# Substitutions in a minibinder against a Roadblock/LAMTOR2 domain protein

The target is a Roadblock/LAMTOR2 domain-containing protein from Caldisericota.

Target sequence: MEEFEQIIKYFAENIEGLIFAGLVGRDGLPISIIAKENLEKAESSAEIAEVYNSVQRTVKALQLGNLEELFFSTEKMGIFVVTVSENYFIALGMKNPANIGRARLETRRMIPKIKEMIK

Starting binder: SLKIRYDFFKESDNTEELVEIAEYAAQKYFKRAKADGVSDEEIIEQIIERIEQFFSSNGVEADIEIEVEED

This is the structural model for those sequences.
């Protein structure tokens, strides 16, 4: 569990403007999550899981395989979500303008290690 | 909605935060699973198992009971 926290802190240190970062289950429960004091961890993990599951449902209905990543931008932040395994995903919230390229790079870098840790 | 009761036999200094996370996620999952046609009994069993794992991973141990409440 400390290893997951180190990975989440790595994202915070290497992705500019990070507001929250989490390794989250599809049931909305995080393995590890950090958030700025103005953002509720419970709402973030559970609500983003709702979005993930909705998009995955569409992906499956269209027979496109499995969802790999999604991004959506709001007035306050950009939210980048990337699949780790069947039941887990990474969620990153970043202040606008969100550096999607950096987020994709850093998450791709860590996914193999995360996969090893959750087996 | 769900009414969740906890009987803690091991706590940590962030137990309150873990409860908030568990409560919120459980209510959202319950709504989603019920819409997908999963029985209340199966949903409750799944939620208890996952909350126990979540608590245990964070140094908290509790017996958990869940009841479905009408709003």
């Amino acid at each position: 569990m400390e290893e997951f926290e180190q990975i989440i802190k790595y994202f915070a240190e290497n992705i500019e403007g990070l507001i929250f970062a989490g390794l989250v289950g599809r049931d909305g429960l995080p393995i590890s999550i950090i958030a700025k004091e103005n953002l509720e961890k419970a709402e973030s993990s559970a609500e983003i899981a709702e979005v993930y599951n909705s998009v995955q449902r569409t992906v499956k209905a269209l027979q496109l395989g499995n969802l790999e990543e999604l991004f959506f931008s709001t007035e306050k932040m950009g939210i980048f979500v990337v699949t780790v395994s069947e039941n887990y995903f990474i969620a990153l919230g970043m202040k606008n303008p969100a550096n999607i390229g950096r987020a994709r790079l850093e998450t791709r870098r860590m996914i193999p290690k995360i996969k090893e840790m959750i087996k | 909605s769900l009414k969740i009761r906890y009987d803690f036999f091991k706590e940590s200094d962030n137990t309150e935060e873990l409860v908030e996370i568990a409560e919120y996620a459980a209510q959202k999952y319950f709504k989603r699973a019920k819409a997908d046609g999963v029985s209340d009994e199966e949903i409750i069993e799944q939620i208890i198992e996952r909350i126990e794992q979540f608590f245990s991973s964070n140094g908290v141990e509790a017996d958990i009971e869940i009841e479905v409440e009408e709003d």

All structures and binding effects described here are inferred by computation rather than observed in experiments.

1. Judged against the starting design, Q53->L with V60->A confers improved predicted binding. In the binder's second helix, Q53 has no steady partner, whereas leucine rests against target M1 and I31. Binder loop position 60 makes no lasting contact in either form, so the new nonpolar packing is the likelier source of the gain. Elsewhere, binder K28 gains a salt bridge to target E50, and binder E17 loses one to target K41. This mutant becomes the running best.

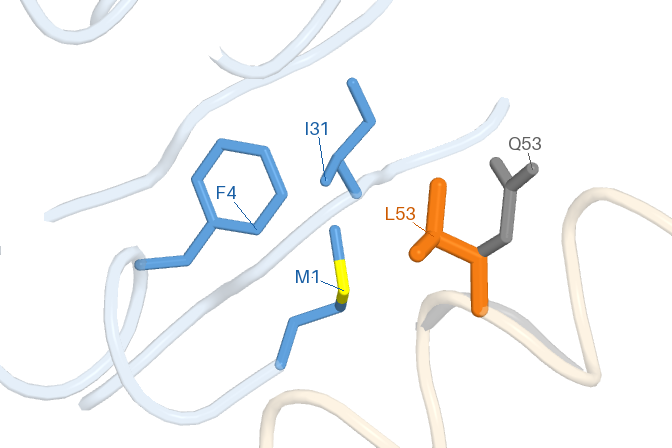
Q53->L beside target M1, F4 and I31, with the old binder laid onto the new pose, the old side chain gray, the new one orange and target residues blue. Throughout, dashed lines are the polar contacts of just the one model drawn; the text goes by what most predictions agree on, which may be fewer bonds.

2. The predicted change in binding for R50->Q, F54->L, S57->N and N58->T is a large decrease. All lie in the second helix, where binder R50 pairs with target D27 and hydrogen-bonds to the L29 backbone, and binder F54 covers target P30 through I33. The mutant cannot be placed reliably on the target. Losing the charge pair is a plausible cause, but no substitution is isolated.

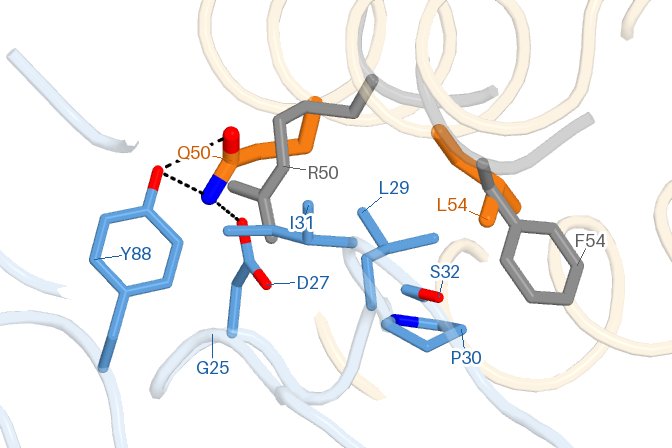
R50->Q and F54->L with target D27, L29, P30 and Y88.

3. Modelled binding by the mutant with E20->L and Q46->I trails far behind that of the running best. Binder position 20, in the first helix, only grazes target A42 before and after, and binder position 46 gives up a faint contact with target D27 and L29. Binder K28 also loses its salt bridge to target E50, but these modest changes do not readily explain so large a drop.

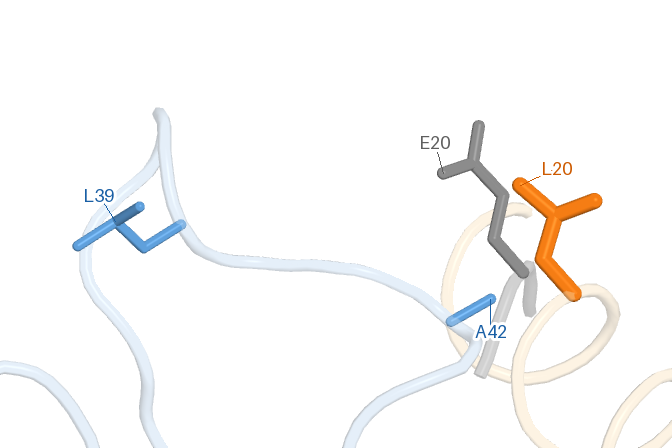
E20->L near target L39 and A42.

4. The computed verdict on E20->Q, I21->H, Y24->R and F54->Y is strongly detrimental. In the running best, binder I21 sits among target I33, L39 and A42, while binder Y24 lies on target E43 and A46 and hydrogen-bonds to E47. No credible complex emerges for the mutant. Histidine may be too polar for its surroundings, and arginine may not replace the ring's packing despite the acidic residues nearby.

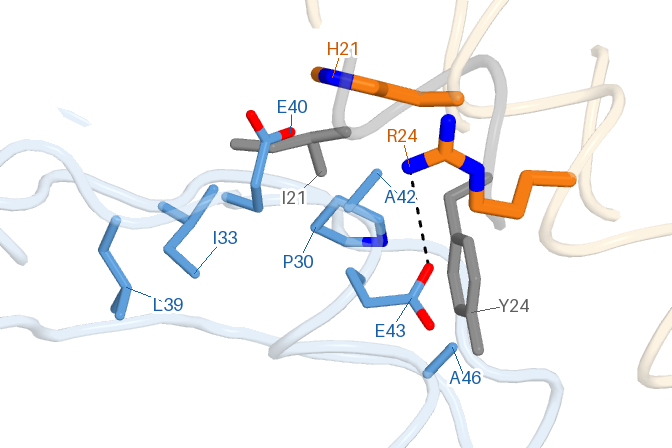
Y24->R and I21->H with target I33, L39, A42, E43 and A46.

5. Under Y24->Q and A25->Y, predicted affinity for the target goes down sharply. The binder loses the ring that reaches target E43, A46 and E47, and gains a bulky one where its alanine meets target L29. With the mutant's placement uncertain, lost packing and crowding are both possible explanations.

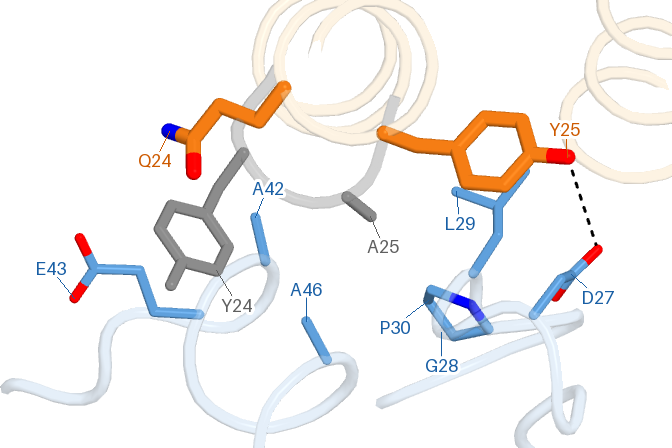
Y24->Q and A25->Y with target L29, E43 and A46.

6. Judged against the running best, the combination of F8->Y, Q46->H, F54->L and S57->A confers improved predicted binding. Binder H46 hydrogen-bonds to target D27, which glutamine only brushed, and binder E17 regains its salt bridge to target K41. Binder L54 keeps only target P30 from the phenylalanine's broader footprint, and binder A57 gives up serine's hydrogen bond to the target I31 backbone. Position 8, in the binder's first strand, stays outside the interface. The new polar contacts may outweigh these losses, and leucine at 54, also present in mutant 2, is evidently acceptable here. All four substitutions are carried forward.

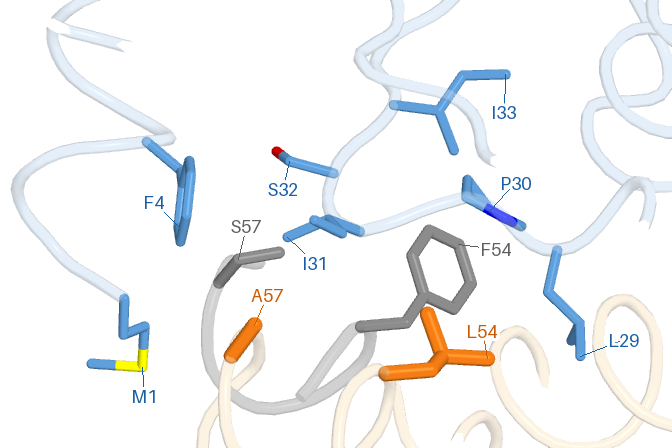
F54->L and S57->A with target M1, F4, P30 and I31.

7. The predicted change in binding for K28->L with H46->N is a decrease. Binder N46 preserves the hydrogen bond to target D27. Binder L28 lies against target A46 and E50 but cannot form lysine's salt bridge with target E47, which suggests that this acidic stretch prefers a charged partner to a purely nonpolar one.

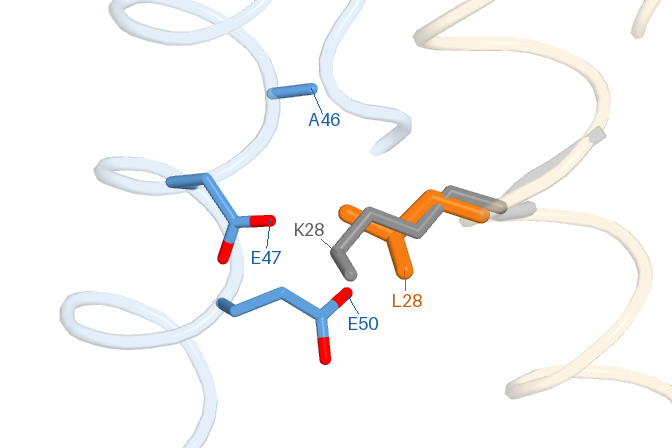
K28->L beside target A46, E47 and E50.

8. Modelled binding by the mutant with E17->M and R50->L falls far short of the running best, and no dependable bound arrangement is found. Binder E17 can no longer pair with target K41. Also removed is binder R50, which pairs with target D27 and hydrogen-bonds to target Y88 and the L29 backbone. Leucine can imitate arginine's hydrocarbon stem but none of this polar chemistry, a likely part of the loss.

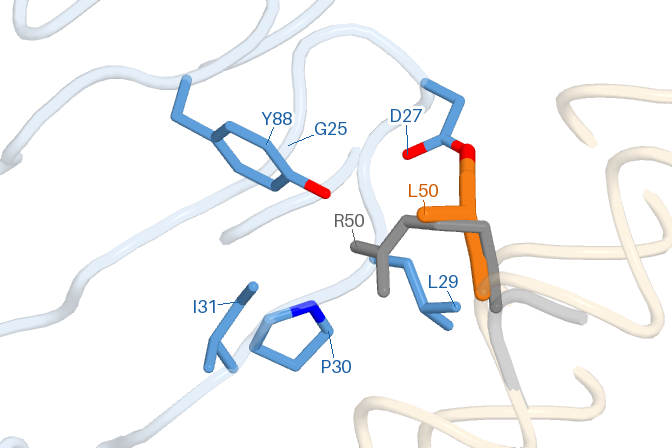
R50->L with target D27, L29 and Y88.

9. The computed verdict on I21->Q, A22->F, K28->N and L53->Y is heavily unfavorable. The new rings add packing, binder F22 against target L29 and P30, and binder Y53 against target M1 and F4 as well as I31. However, binder position 21 leaves target P30, K41 and A42 for I33, the salt bridges to target K41 and E47 vanish, and binder R32 releases the target R26 backbone. Added bulk apparently does not repay these losses.

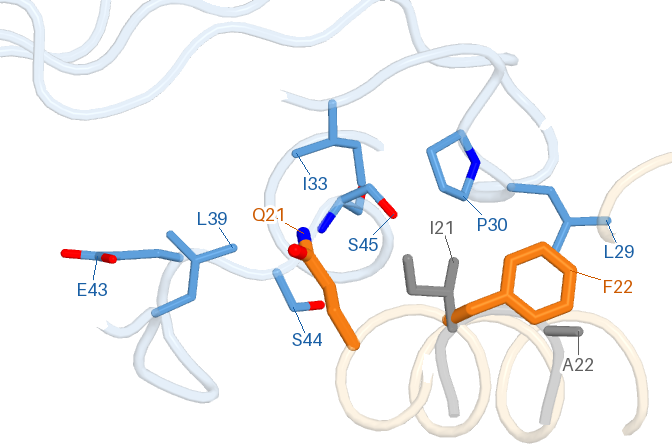
I21->Q and A22->F with target L29, P30 and I33.

10. Under Y24->L, A25->D, K28->Q and L53->E, expected affinity drops steeply. The binder adopts a different pose, with its L24 and D25 at target N99, its D25 paired with target R102, and its Q28 by target E16 and P97. Binder E53 has no steady partner. Placing carboxylates where the binder met the nonpolar target L29 and I31 probably disfavors the original site.

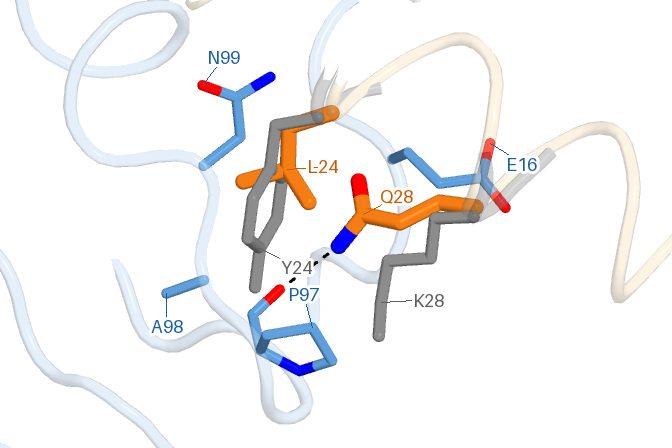
Y24->L and K28->Q with target E16, P97 and N99, the old binder laid onto the new pose.

11. Judged against the running best, the set I21->L, Y24->L, A25->V and K28->L confers diminished predicted binding. The pose shifts, taking binder L24 to target N38 and L39, binder V25 to target P30 and A42, and binder L28 to target A42 and E43. Binder L21 trades target P30 for N38. The hydrogen bond and salt bridge to target E47 are gone, and they may help hold the first helix in register.

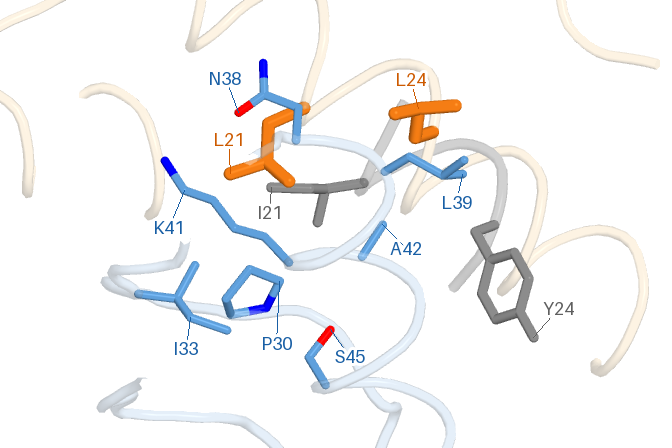
I21->L and Y24->L with target N38, L39, K41 and A42.

12. The predicted change in binding for A25->L with K28->R is a large decrease. Both side chains gain contacts: binder L25 extends beyond target L29 to P30 and A42, and binder R28 pairs with target E50 as well as E47. Yet binder Y24 loses its hold on target A46 and E47, suggesting that the larger residues disturb their neighbor's fit.

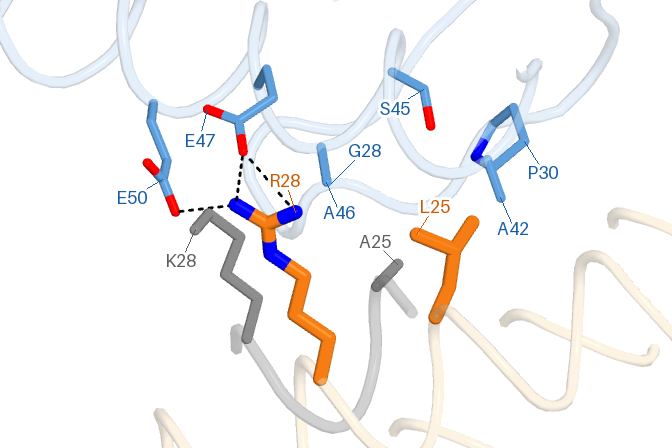
A25->L and K28->R with target P30, A42, A46, E47 and E50.

13. Modelled binding by the mutant with R32->K and H46->M lags far behind that of the running best. In the first helix, binder R32 joins target E50 through a salt bridge and the target R26 backbone through a hydrogen bond. Lysine keeps neither, despite its equal charge. Binder M46 touches target D27 without histidine's hydrogen bond. Either loss could matter, and arginine's branched, longer side chain seems better able to span its partners.

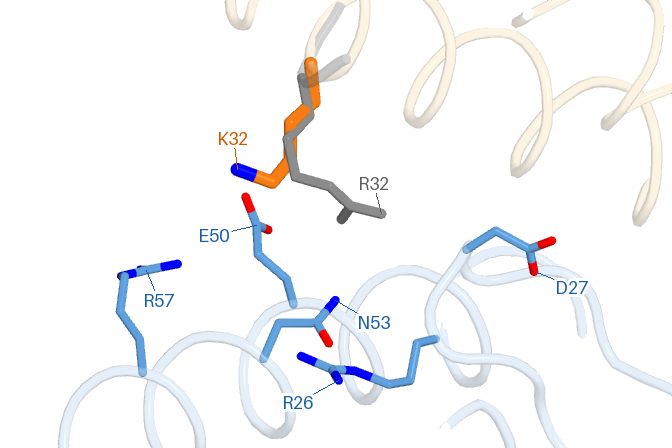
R32->K with target R26, D27 and E50.

14. The computed verdict on L54->M with A57->L is detrimental. Binder M54 adds target I31 to its contact with P30, and binder L57 presses on target F4 and I31, which alanine only skims. Across the interface, binder I21 loses target K41. The extra bulk may alter how the binder sits, though the contacts give no clear cause.

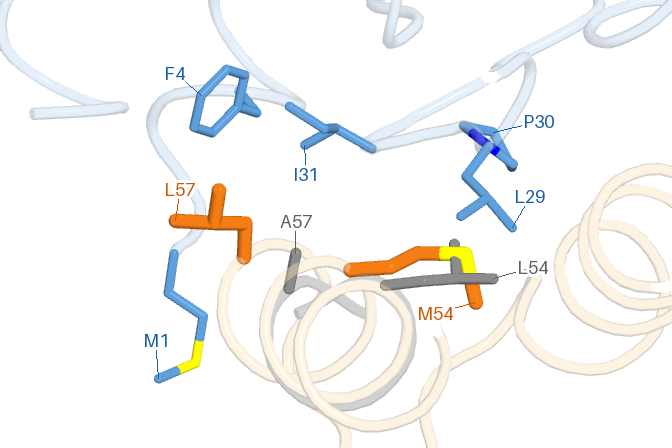
L54->M and A57->L with target F4, P30 and I31.

15. Under I21->L, R50->Y, I51->V and L53->Q, predicted affinity goes down greatly, and the model settles on no trustworthy complex. Tyrosine cannot reproduce the salt bridge from binder R50 to target D27, and glutamine reverses the earlier change that brought leucine against target I31. These seem likelier causes than the conservative exchanges at binder positions 21 and 51, although the effects cannot be separated.

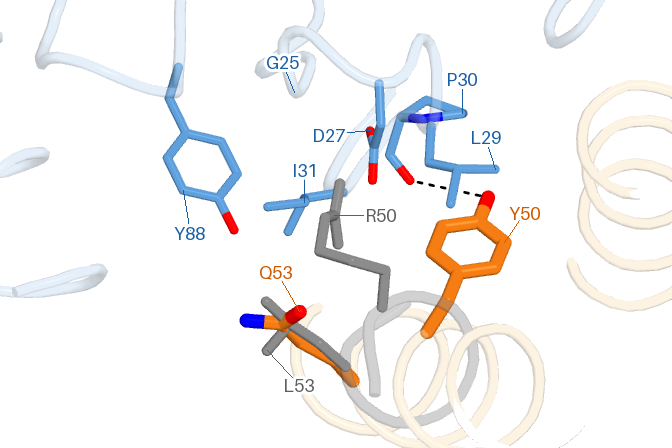
R50->Y and L53->Q with target D27, L29, I31 and Y88.

16. Judged against the running best, K28->Q with L54->E confers much weaker predicted binding. Binder Q28 loses the salt bridge to target E47 and merely brushes A46, while binder E54 sets a charge against the nonpolar target P30 and I31. Both changes are plausibly costly. Binder E17 also parts from target K41, although binder N58 gains a hydrogen bond to target S32.

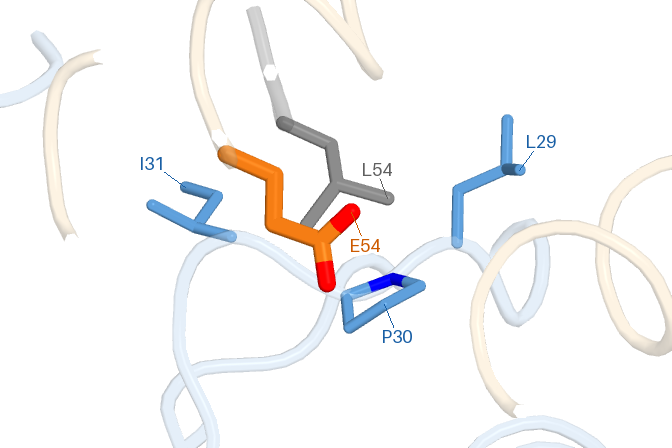
L54->E with target L29, P30 and I31.

17. The predicted change in binding for Y29->F with R50->K is a large decrease. Binder F29 still lies on target D27. Binder K50 retains the salt bridge to target D27 and the hydrogen bond to Y88, but loses the bond to the L29 backbone and the packing on D27 and Y88. Binder R32 also lets go of the target R26 backbone. Charge alone appears insufficient, though the missing tyrosine hydroxyl may contribute.

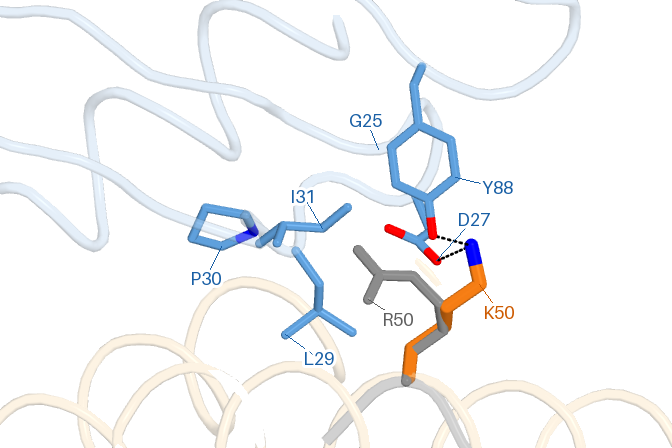
R50->K with target D27, L29 and Y88.

18. Modelled binding by the mutant with F9->I, I47->L and D63->E surpasses that of the running best. Binder strand positions 9 and 63 have no steady target contact before or after, and binder L47, in the second helix, only just reaches target L29. Binder I51 now settles against target L29, and binder A57 against target M1. The direct contacts explain little, so the benefit may come from repacking within the binder. All three substitutions are kept.

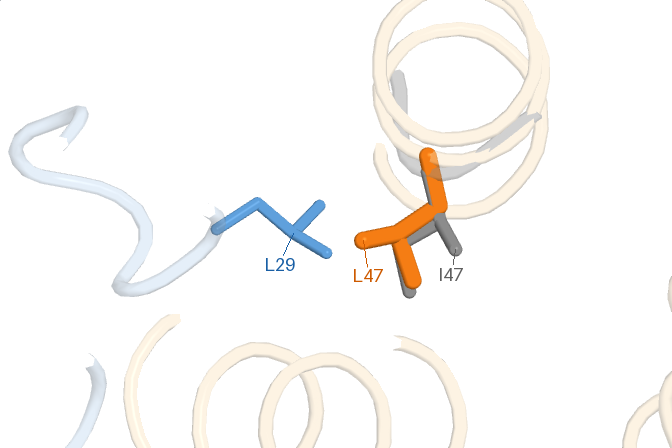
I47->L near target L29.

19. The computed verdict on A25->V, Q27->N and I44->V is essentially neutral. Binder V25 adds target G28 and A42 to its contact with L29, while binder positions 27 and 44 remain off the interface. Binder Y24 loses its hydrogen bond to target E47, and binder I51 its packing on target L29, so gains and losses may cancel. The running best is unchanged.

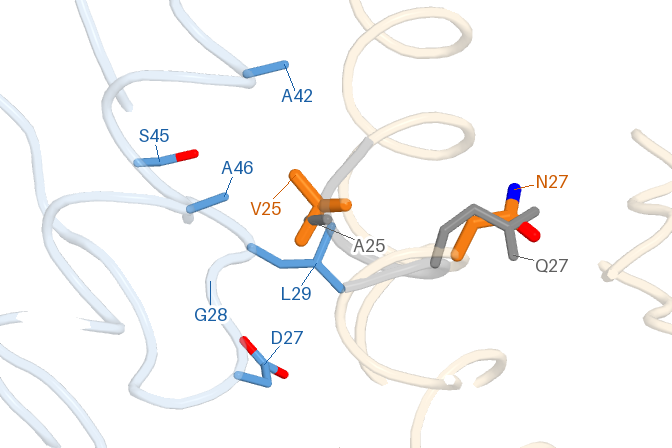
A25->V and Q27->N with target G28, L29 and A42.

The best design overall is mutant 18, which accumulates the substitutions of mutants 1, 6 and 18. It has a confidently modelled interface and is predicted to bind far better than the starting design.

Final binder: SLKIRYDYIKESDNTEELVEIAEYAAQKYFKRAKADGVSDEEIIEHLIERIELLFSANGAEAEIEIEVEED

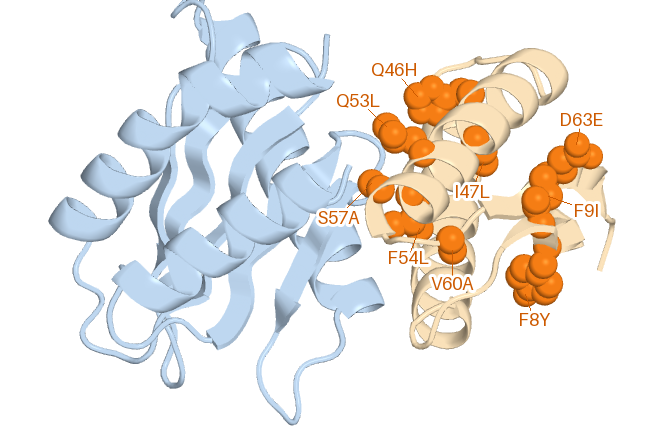
The final complex, with the target pale blue, the binder pale orange and side chains that differ from the start as orange spheres.

The predictions favor a binder that covers target L29, P30 and I31 with moderately sized nonpolar side chains and meets target D27, E47 and E50 with hydrogen-bond donors and positive charges. On the binder's second helix, this means arginine at 50 for target D27, Y88 and the L29 backbone, and a donor such as histidine at 46. Binder I51, L53, L54 and a small A57 supply the packing, while binder N58 bonds to the target I31 backbone.

On the binder's first helix, the predictions favor E17 opposite target K41, I21 against target P30 and A42, and Y24 and K28 directed at target E47. Binder Y29 lies on target D27, and binder R32 links target E50 with the R26 backbone. Binder position 25 is best kept small, with valine tolerated in one setting.

The predictions disfavor exchanging binder R32 or R50 even for lysine, replacing the polar anchors with hydrocarbon, placing acids against the nonpolar patch, and enlarging side chains merely to add contact. Because every mutant combines substitutions, these preferences for individual positions remain inferences, strongest at binder positions 21, 24, 28 and 50, where varied replacements repeatedly accompany weaker predicted binding.